The target is a CBS domain-containing protein from Nitrospirales, possibly a single domain of it.

Target sequence: MATRVVTIEMDDSLEVVRDIFKKVRFHHLLVVDNQKLVGIISDRDMLKAVSTFVGTMSETTRDRATLNKRAHQIMSHHPVTVCSSCSLQEAAQLMLARGVSCLPVTTKNGEVLGIVTWKDVLRAVLDFDGFTDVS

Starting binder sequence: GRKKLEKLIAELEPAAQKLLEEGDAEPFMEQIKEFARDGNLTKEEKKKYKEFLLKVMGEVFDKADEDDSEKGAKIFEKVLEGFLELLKEREANQ

Modelled complex:
């Protein structure tokens, strides 16, 4: 089952990033440059970068300026990726080894094809015929 | 039967709560193993349990991410490790 993926550009502001996270239930956004994957931003990364006072009565100009940061300034560079031929078992092993909950799927040239998440792994484990026939 | 499915579902929620509150995946993984070994469930009952489990895990991760996304990552890591071990055990037993 293909997971829907949302990409953003390196120069997109955190205001754009925040607005996307408000509209979707995804926990990661993929950052591209000329259609090639260059980074990943989690909703945690965004929350750490944006002042907690934004949108409150205590907001200052400095607080609001945190929304002007760019995606490339807060993203994780060089994200761990897989190619489309990667099995879900191999993806799960890589997630464990690298401490990540999602893996972008890319071409050999680094173009984004999709994303594999822990939910894809869990669903496959539960839907694997051999698993439900154990014993 | 229906009674067995209801029991399995009722036992899953306390195990999920322990996973969320204590980071202890052992009770949760034991419920998954009991489900996998139960030969008395129909195909339809197994489907219902799987969908309920996916819903529960989604809610657990959503709640962990609301409080502390690092906590959610640790919970995911423990659950994923357990599922990977089950996959490896099943393939070795074929």
């Amino acid at each position: 089952m293909a997971t829907r993926v949302v990409t953003i550009e390196m120069d997109d502001s955190l205001e754009v990033v925040r607005d996307i996270f408000k509209k979707v239930r995804f926990h990661h956004l993929l950052v591209v440059d000329n259609q090639k994957l260059v980074g990943i931003i989690s909703d945690r990364d965004m929350l750490k970068a944006v002042s907690t006072f934004v949108g409150t009565m205590s907001e200052t100009t400095r607080d609001r300026a945190t929304l002007n940061k760019r995606a490339h300034q807060i993203m994780s560079h060089h994200p761990v990726t897989v190619c489309s031929s990667c099995s879900l078992q191999e993806a799960a092993q890589l997630m464990l080894a690298r401490g990540v909950s999602c893996l972008p799927v890319t071409t050999k040239n680094g173009e984004v094809l999709g994303i594999v998440t822990w939910k894809d792994v869990l669903r496959a484990v539960l839907d694997f015929d051999g698993f439900t026939d154990v014993s | 039967g229906r009674k067995k499915l209801e029991k399995l579902i009722a036992e899953l929620e306390p195990a999920a709560q322990k996973l969320l509150e204590e980071g202890d995946a052992e009770p949760f993984m034991e419920q998954i193993k009991e489900f996998a070994r139960d030969g008395n469930l129909t195909k339809e009952e197994k489907k219902k349990y799987k969908e309920f489990l996916l819903k529960v895990m989604g809610e657990v991760f959503d709640k962990a991410d609301e409080d502390d996304s690092e906590k959610g990552a640790k919970i995911f890591e423990k659950v994923l490790e357990g599922f990977l071990e089950l996959l490896k055990e099943r393939e070795a037993n074929q």

All structures and binding outcomes described here are computed predictions, not measurements.

## Variant 1: S69->V and L80->K

Swapping S69->V in a binder loop and L80->K in helix 4 is expected to reduce affinity relative to the starting design. Neither sequence can be placed reliably on the target, so contacts cannot explain the difference. The starting design remains the reference, meaning the best design so far, on which the next variant is built and against which it is judged.

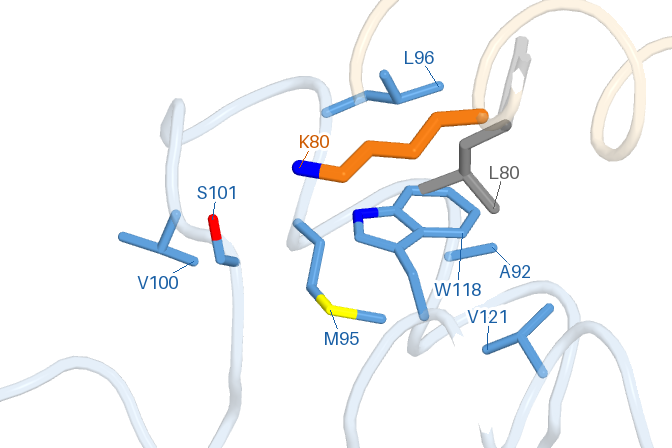
The L80->K swap with target M95, L96, V100 and W118, showing the old side chain in gray, the new one in orange and target residues in blue. In every panel, a dashed line is a polar contact in that particular model; the description keeps to bonds found in a majority of the models.

## Variant 2: L80->H and R90->Y

The pair L80->H and R90->Y, both in binder helix 4, is disfavored by the calculation. The binding mode is still undefined. This variant and the previous one both put a more polar residue in place of L80, which hints that the leucine is useful, although neither changes it alone.

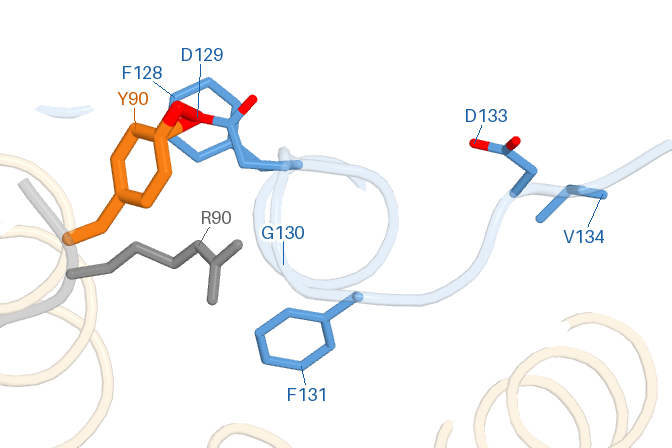
The R90->Y swap, drawn with target F128, D129, F131 and D133.

## Variant 3: S69->W and R90->I

With S69->W in the loop and R90->I in helix 4, predicted binding is essentially unchanged. Both swaps add hydrophobic surface, yet the binder still finds no well-defined position on the target. Neither is kept.

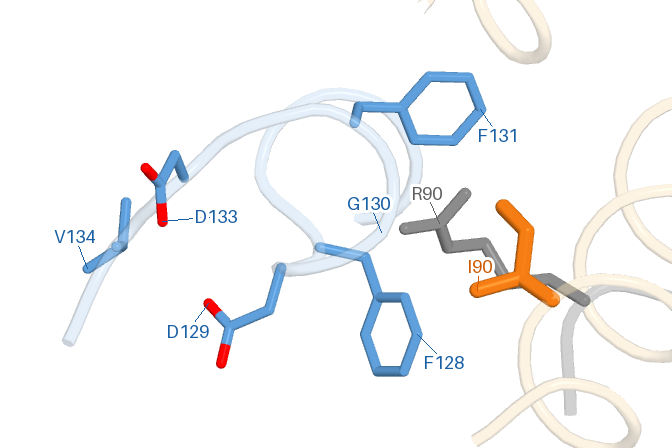
The R90->I swap, drawn with target F128, D129, F131 and V134.

## Variant 4: D65->E and E77->R

Combining D65->E in helix 3 with E77->R in helix 4 is predicted to improve binding. A well-defined complex now appears. Binder E65 forms a salt bridge with target R44, while binder R77 lies against target L96 and hydrogen-bonds to its backbone.

The extra methylene of glutamate may help the charge reach its partner, and arginine offers a hydrogen-bond donor that the former glutamate side chain lacks. The two contributions cannot be separated, and both swaps enter the reference.

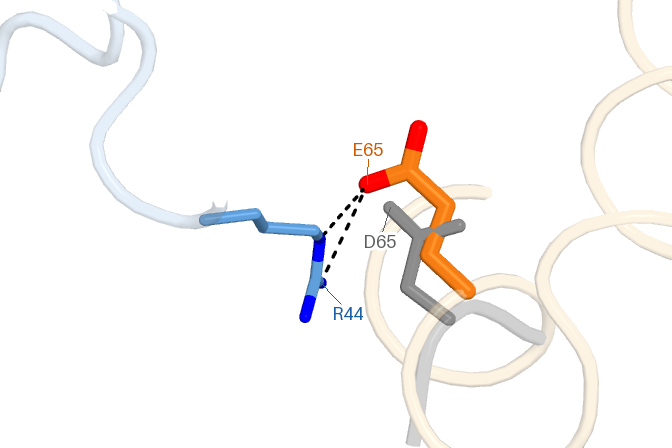
The D65->E swap beside target R44, with the earlier binder superimposed on the new pose.

## Variant 5: F76->G and E91->K

When helix 4 receives F76->G and E91->K, predicted binding is reduced. In the reference, binder F76 rests against target V100, S101 and W118, whereas binder E91 only grazes target Q89. The variant has no reliable placement. Glycine removes the aromatic ring and tends to destabilize helices, making it a plausible cause, though the charge reversal may contribute.

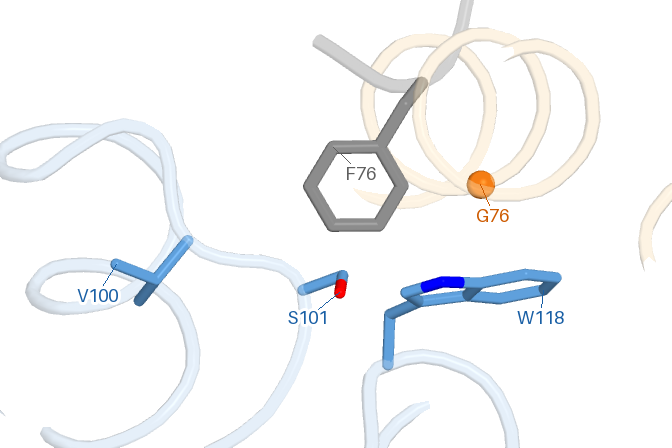
The F76->G swap with target V100, S101 and W118.

## Variant 6: I32->K and D62->N

Introducing I32->K in helix 2 and D62->N in helix 3 is predicted to impair binding. The complex becomes uncertain, even though both original residues are peripheral: binder I32 only brushes target L122, V125 and L126, and binder D62 scarcely reaches target R44. A lysine may be poorly tolerated in such nonpolar surroundings, and asparagine gives up a negative charge near the arginine. Both swaps are discarded.

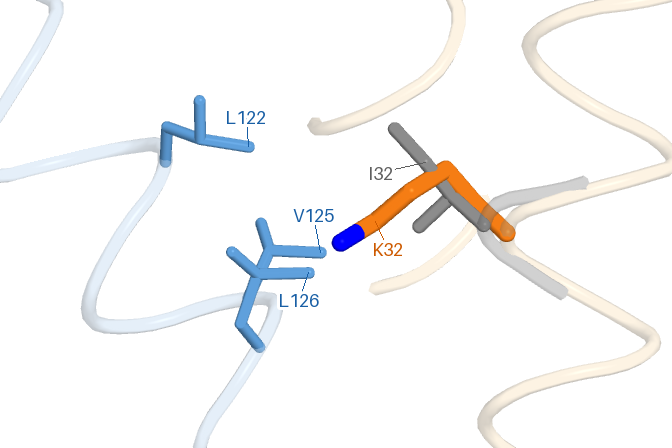
The I32->K swap near target L122, V125 and L126, with the variant superimposed on the earlier design's pose.

## Variant 7: A36->E and F83->R

Together, A36->E in helix 2 and F83->R in helix 4 are expected to reduce affinity. Beforehand, binder F83 covers target V121, L122 and V125, and binder A36 sits at the edge of target F128, F131 and T132. Afterward, no dependable binding mode remains. Each swap brings a charge to a largely hydrophobic surface, where shedding water would probably go uncompensated.

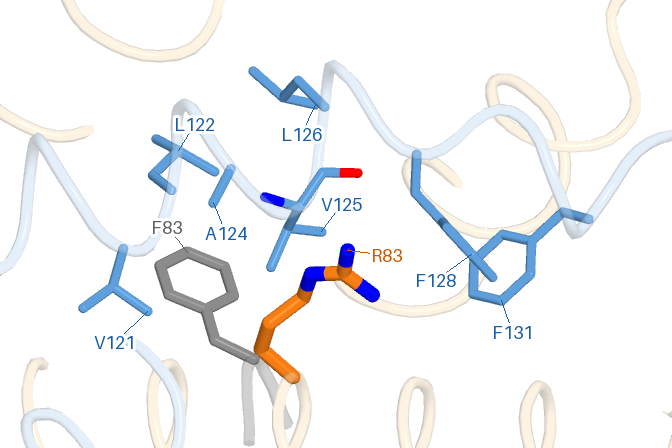
The F83->R swap near target V121, L122 and V125, with the variant overlaid on the earlier design's pose.

## Variant 8: L54->M and F76->L

The swaps L54->M in helix 3 and F76->L in helix 4 are expected to enhance affinity greatly. Binder M54 meets target K119, L122 and R123, just as the leucine does. Binder L76 makes no consistent contact, giving up the phenylalanine's packing against target V100, S101 and W118.

These contacts do not explain so large a gain. Flexible, unbranched methionine may fit the target helix more closely, or the smaller residue at 76 may relieve crowding while, unlike glycine, preserving the helix. This variant becomes the reference.

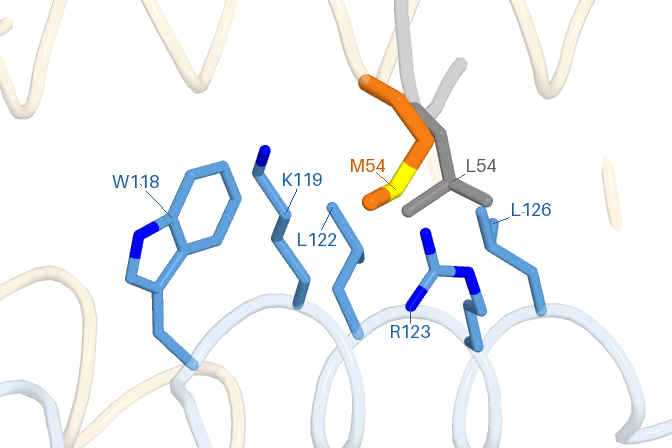
The L54->M swap with target W118, K119, L122 and R123.

## Variant 9: G58->F and F61->L

Placing G58->F and F61->L in helix 3 is strongly disfavored by the calculation. Binder G58 makes only marginal contact with target W118, but F58 lies against target K119, L122 and R123, the surface used by binder M54. Binder L61 keeps target W118 and trades S101 for K119.

The binder shifts: its M54 leaves target K119 and gains L126, its L53 loses target L122, and its F35 moves from target L126 to F131. The added ring may be displacing helix 3. The reference stands.

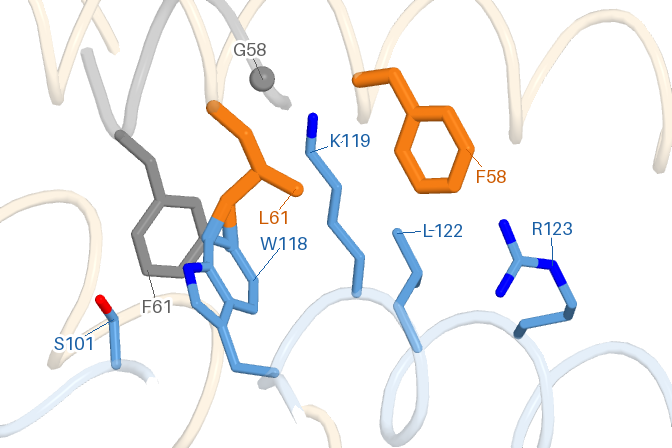
The G58->F and F61->L swaps with target S101, W118, K119, L122 and R123.

## Variant 10: M57->A and E66->A

With M57->A and E66->A in helix 3, predicted binding is improved. Binder A57 retains the methionine's contact with target W118 but not with L122. Binder A66 still touches target R44, although the salt bridge is gone.

Elsewhere, binder M54, L76 and L84 gain target W118, G99 and A92, respectively, while binder F83 loses target V121. Small, helix-favoring alanines may let both helices settle more closely, outweighing the lost ion pair. Both swaps are carried into the reference.

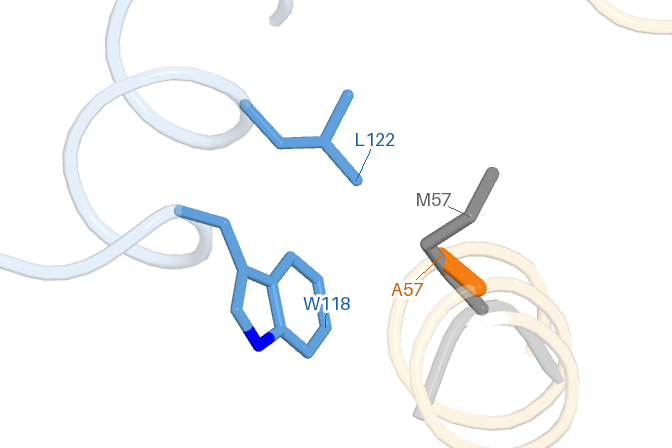
The M57->A swap with target W118 and L122.

## Variant 11: I32->V and F61->N

Pairing I32->V in helix 2 with F61->N in helix 3 is predicted to impair binding severely. Binder V32 stays at the margin of target V125 and L126. Binder N61 loses the phenylalanine's contact with target S101 but still touches W118, now with a hydrogen bond. Binder M54 also loses target W118, and the salt bridge from binder D68 to target K48 disappears. A small polar amide appears to be a poor substitute for broad nonpolar packing on the tryptophan, even when it hydrogen-bonds.

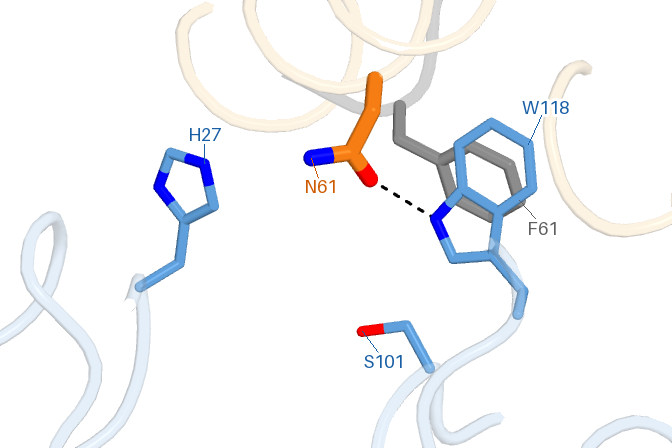
The F61->N swap with target H27, S101 and W118.

## Variant 12: A57->I and L80->A

The swaps A57->I in helix 3 and L80->A in helix 4 are expected to reduce affinity sharply. Binder residue 57 moves from target W118 to L122, and binder residue 80 leaves target M95 and L96 for W118. Binder M54 and F61 lose target W118 and S101, respectively. Branched isoleucine may hold helix 3 away, while alanine is probably too short to cover the leucine's hydrophobic patch. Neither swap is retained.

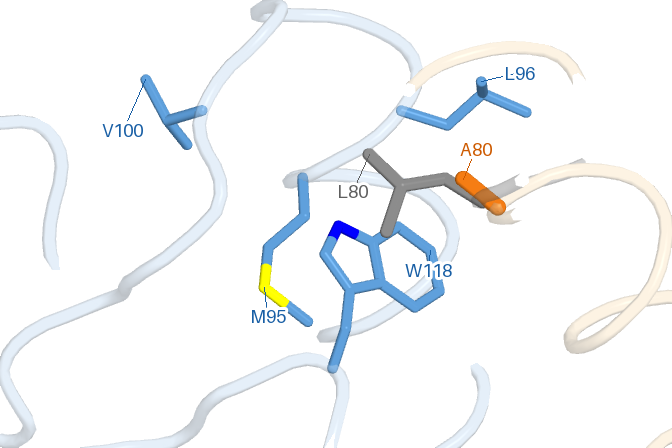
The L80->A swap with target M95, L96, V100 and W118.

## Variant 13: F35->L and F61->L

After F35->L in helix 2 and F61->L in helix 3, predicted binding is greatly reduced. Each leucine keeps only part of the ring's footprint: binder L35 holds target F128 but loses L126, and binder L61 holds target W118 but loses S101. Binder M54 and A57 also separate from target W118. F61->L has now appeared in two strongly disfavored variants, suggesting that hydrophobicity alone is insufficient there and that shape or reach matters.

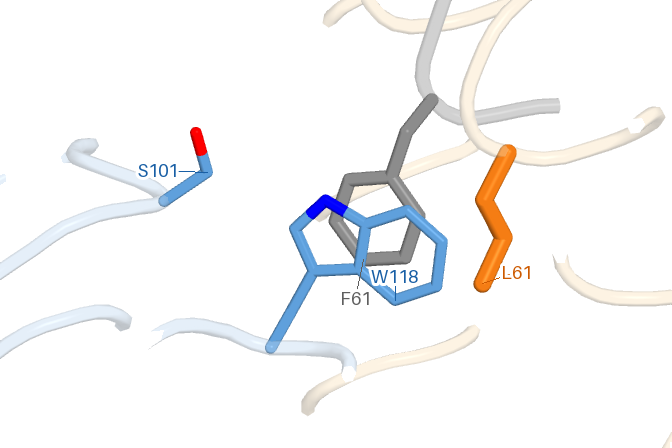
The F61->L swap with target S101 and W118.

## Variant 14: E81->K and L84->M

The helix 4 combination of E81->K and L84->M is disfavored by the calculation. Binder K81 touches target L96 as the glutamate does, and binder M84 keeps target A92 and Q93 while adding L96. Binder L76 loses target G99. These modest changes offer no clear explanation, and the reference is kept.

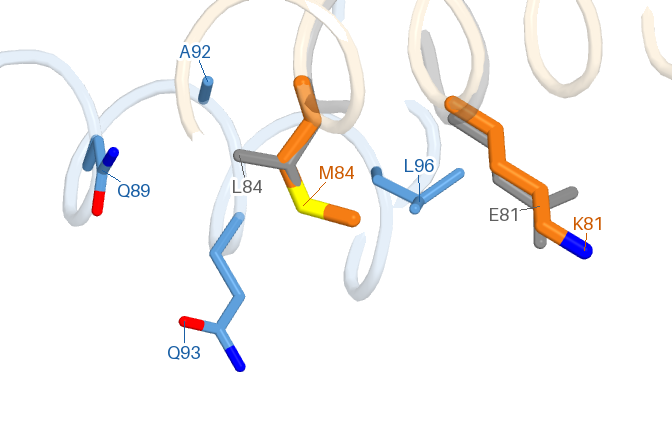
The E81->K and L84->M swaps with target Q89, A92, Q93 and L96.

## Variant 15: M54->L and A57->M

Restoring two starting residues in helix 3, through M54->L and A57->M, is predicted to impair binding substantially. Binder L54 keeps target L122 and R123 but loses W118 and K119, while binder M57 touches target L122 as well as W118. In helix 4, binder L76 and L84 lose target G99 and A92.

Much of the rearrangement in variant 10 is thus undone. Because binder L76 and A66 are still present, the result supports M54 and A57 as a pair, without separating their roles.

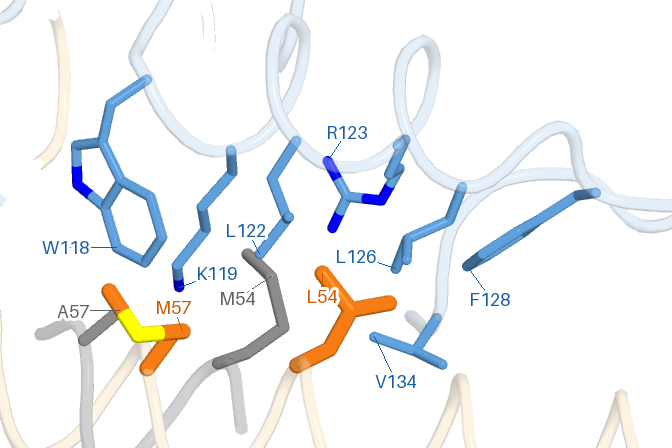
The M54->L and A57->M swaps with target W118, K119, L122 and R123.

## Variant 16: L53->F and M54->L

The adjacent helix 3 swaps L53->F and M54->L are expected to reduce affinity. Binder F53 meets the same target residues as the leucine, L122 and L126, while binder L54 again fails to reach target W118 and K119. Binder K50 also loses its hydrogen bond to the backbone of target L126. The narrower footprint at 54 occurs even with A57 in place, consistent with a preference for methionine.

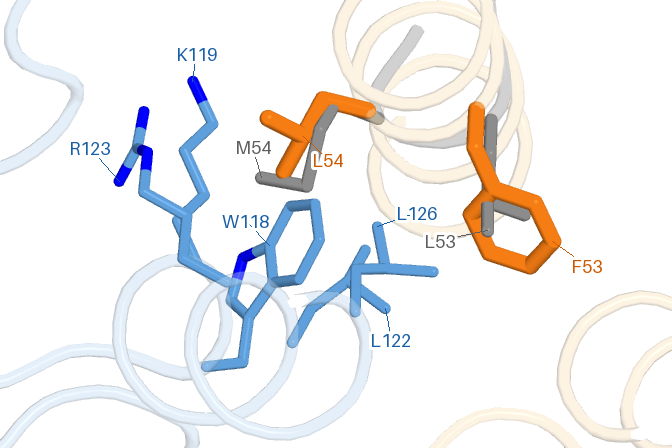
The L53->F and M54->L swaps with target W118, K119, L122, R123 and L126.

## Variant 17: F35->L and E65->N

With F35->L in helix 2 and E65->N in helix 3, predicted binding is reduced. Binder L35 again keeps target F128 and loses L126. In the current reference, binder E65 has a backbone hydrogen bond with target R44 and a hydrogen bond to target S101, and N65 preserves only the former. Shorter reach at either position, or the lost negative charge, could account for the decline.

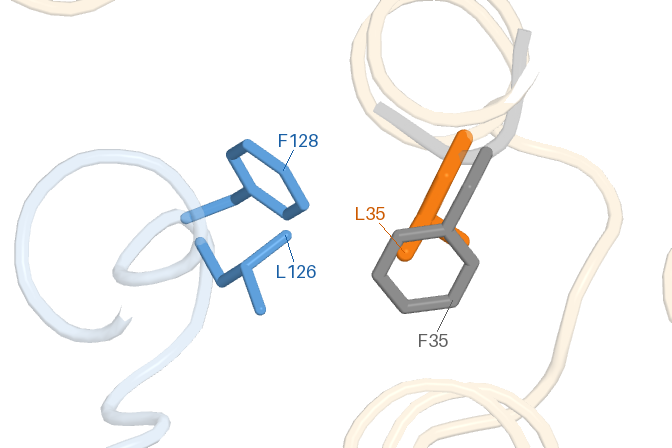
The F35->L swap with target L126 and F128.

## Variant 18: K88->P and E91->R

Near the end of helix 4, K88->P with E91->R is disfavored by the calculation. Both original binder residues touch target Q89, and E91 hydrogen-bonds to it. Their replacements leave that glutamine for target F128, which binder R91 only skims, and binder L87 loses target L88. Proline lacks the backbone amide hydrogen used within a helix, so it may distort this segment.

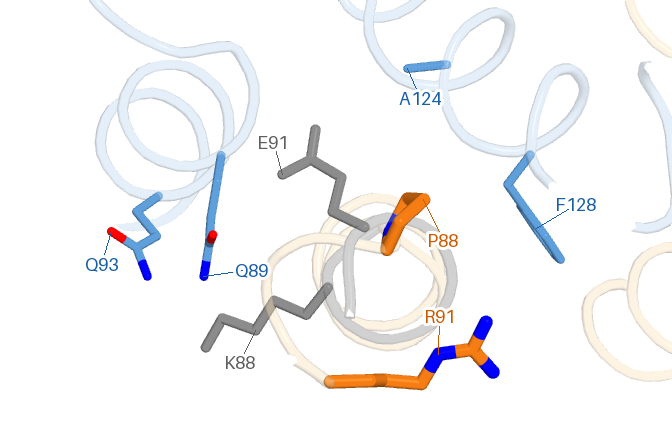
The K88->P and E91->R swaps with target Q89, Q93, A124 and F128.

## Variant 19: F61->M and E91->Q

Swapping F61->M in helix 3 and E91->Q in helix 4 leaves predicted binding about the same. Binder M61 keeps target W118 but loses S101, and binder Q91 retains only slight contact with target Q89, without the hydrogen bond. Target W118 loses binder M54 but gains binder F83, which may compensate.

The contact between binder L76 and target G99 also disappears, so these recurring losses need not by themselves explain the earlier declines. The reference is not replaced.

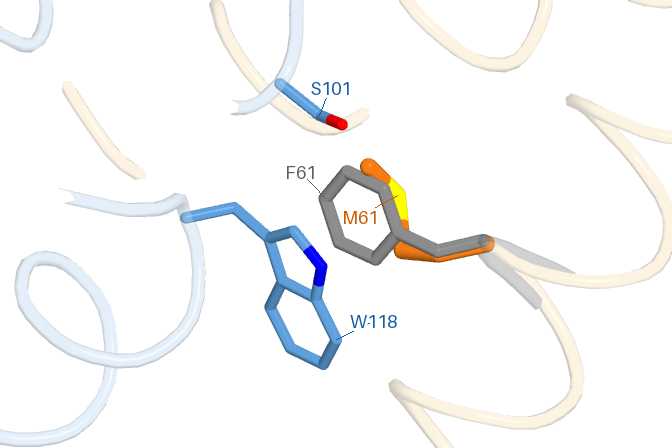
The F61->M swap with target S101 and W118.

## Final design and target preferences

The best design is variant 10, which carries L54->M, M57->A, D65->E, E66->A, F76->L and E77->R. Its predicted binding is greatly improved over the start, and its interface is modelled with confidence.

Final binder sequence: GRKKLEKLIAELEPAAQKLLEEGDAEPFMEQIKEFARDGNLTKEEKKKYKEFLMKVAGEVFDKAEADDSEKGAKILRKVLEGFLELLKEREANQ

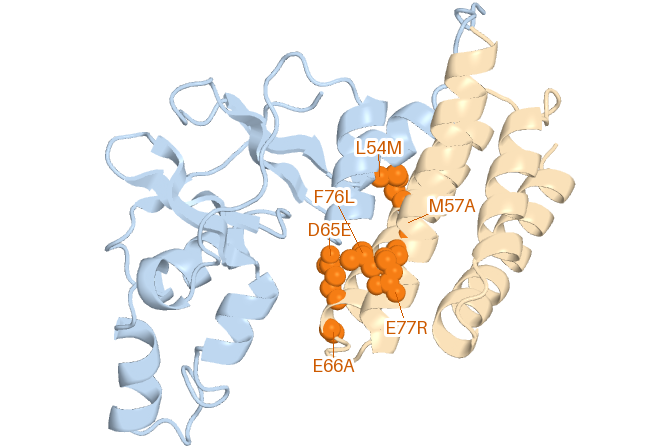
The final complex, with the target in pale blue, the binder in pale orange and side chains that differ from the start as orange spheres.

The predictions favor a closely fitted hydrophobic face against target W118, L122, V125 and L126, although preferences at single positions are inferred from paired swaps. On binder helix 3, this means flexible M54 together with small residues at 57 and 58, and L53 against target L122 and L126. Binder position 61 suits phenylalanine and appears to tolerate methionine, whereas variants with leucine or asparagine fare much worse. From helix 2, aromatic F35 spans target L126 and F128.

On binder helix 4, the favored design keeps sizeable nonpolar side chains: L80 on target M95 and L96, F83 on target L122, L84 on target A92 and Q93, and L86 and L87 on target V125. Polar contacts border this core. Binder E65 engages target R44 and S101, binder D68 pairs with target K48, and binder K50 and R90 hydrogen-bond to the target backbone at L126 and at A124 and D127, respectively. The long side chain of binder R77 rests on target L96. The salt bridge from binder position 66 and the hydrogen bond from 91 appear dispensable.

The calculations disfavor variants that bring charge to the hydrophobic face at binder positions 32, 36, 80 or 83, add bulk at 57 or 58, shrink F35 or L80, or put glycine at 76 or proline at 88 in helix 4. Overall, they favor intact helices and a snug nonpolar fit around target W118 and L122.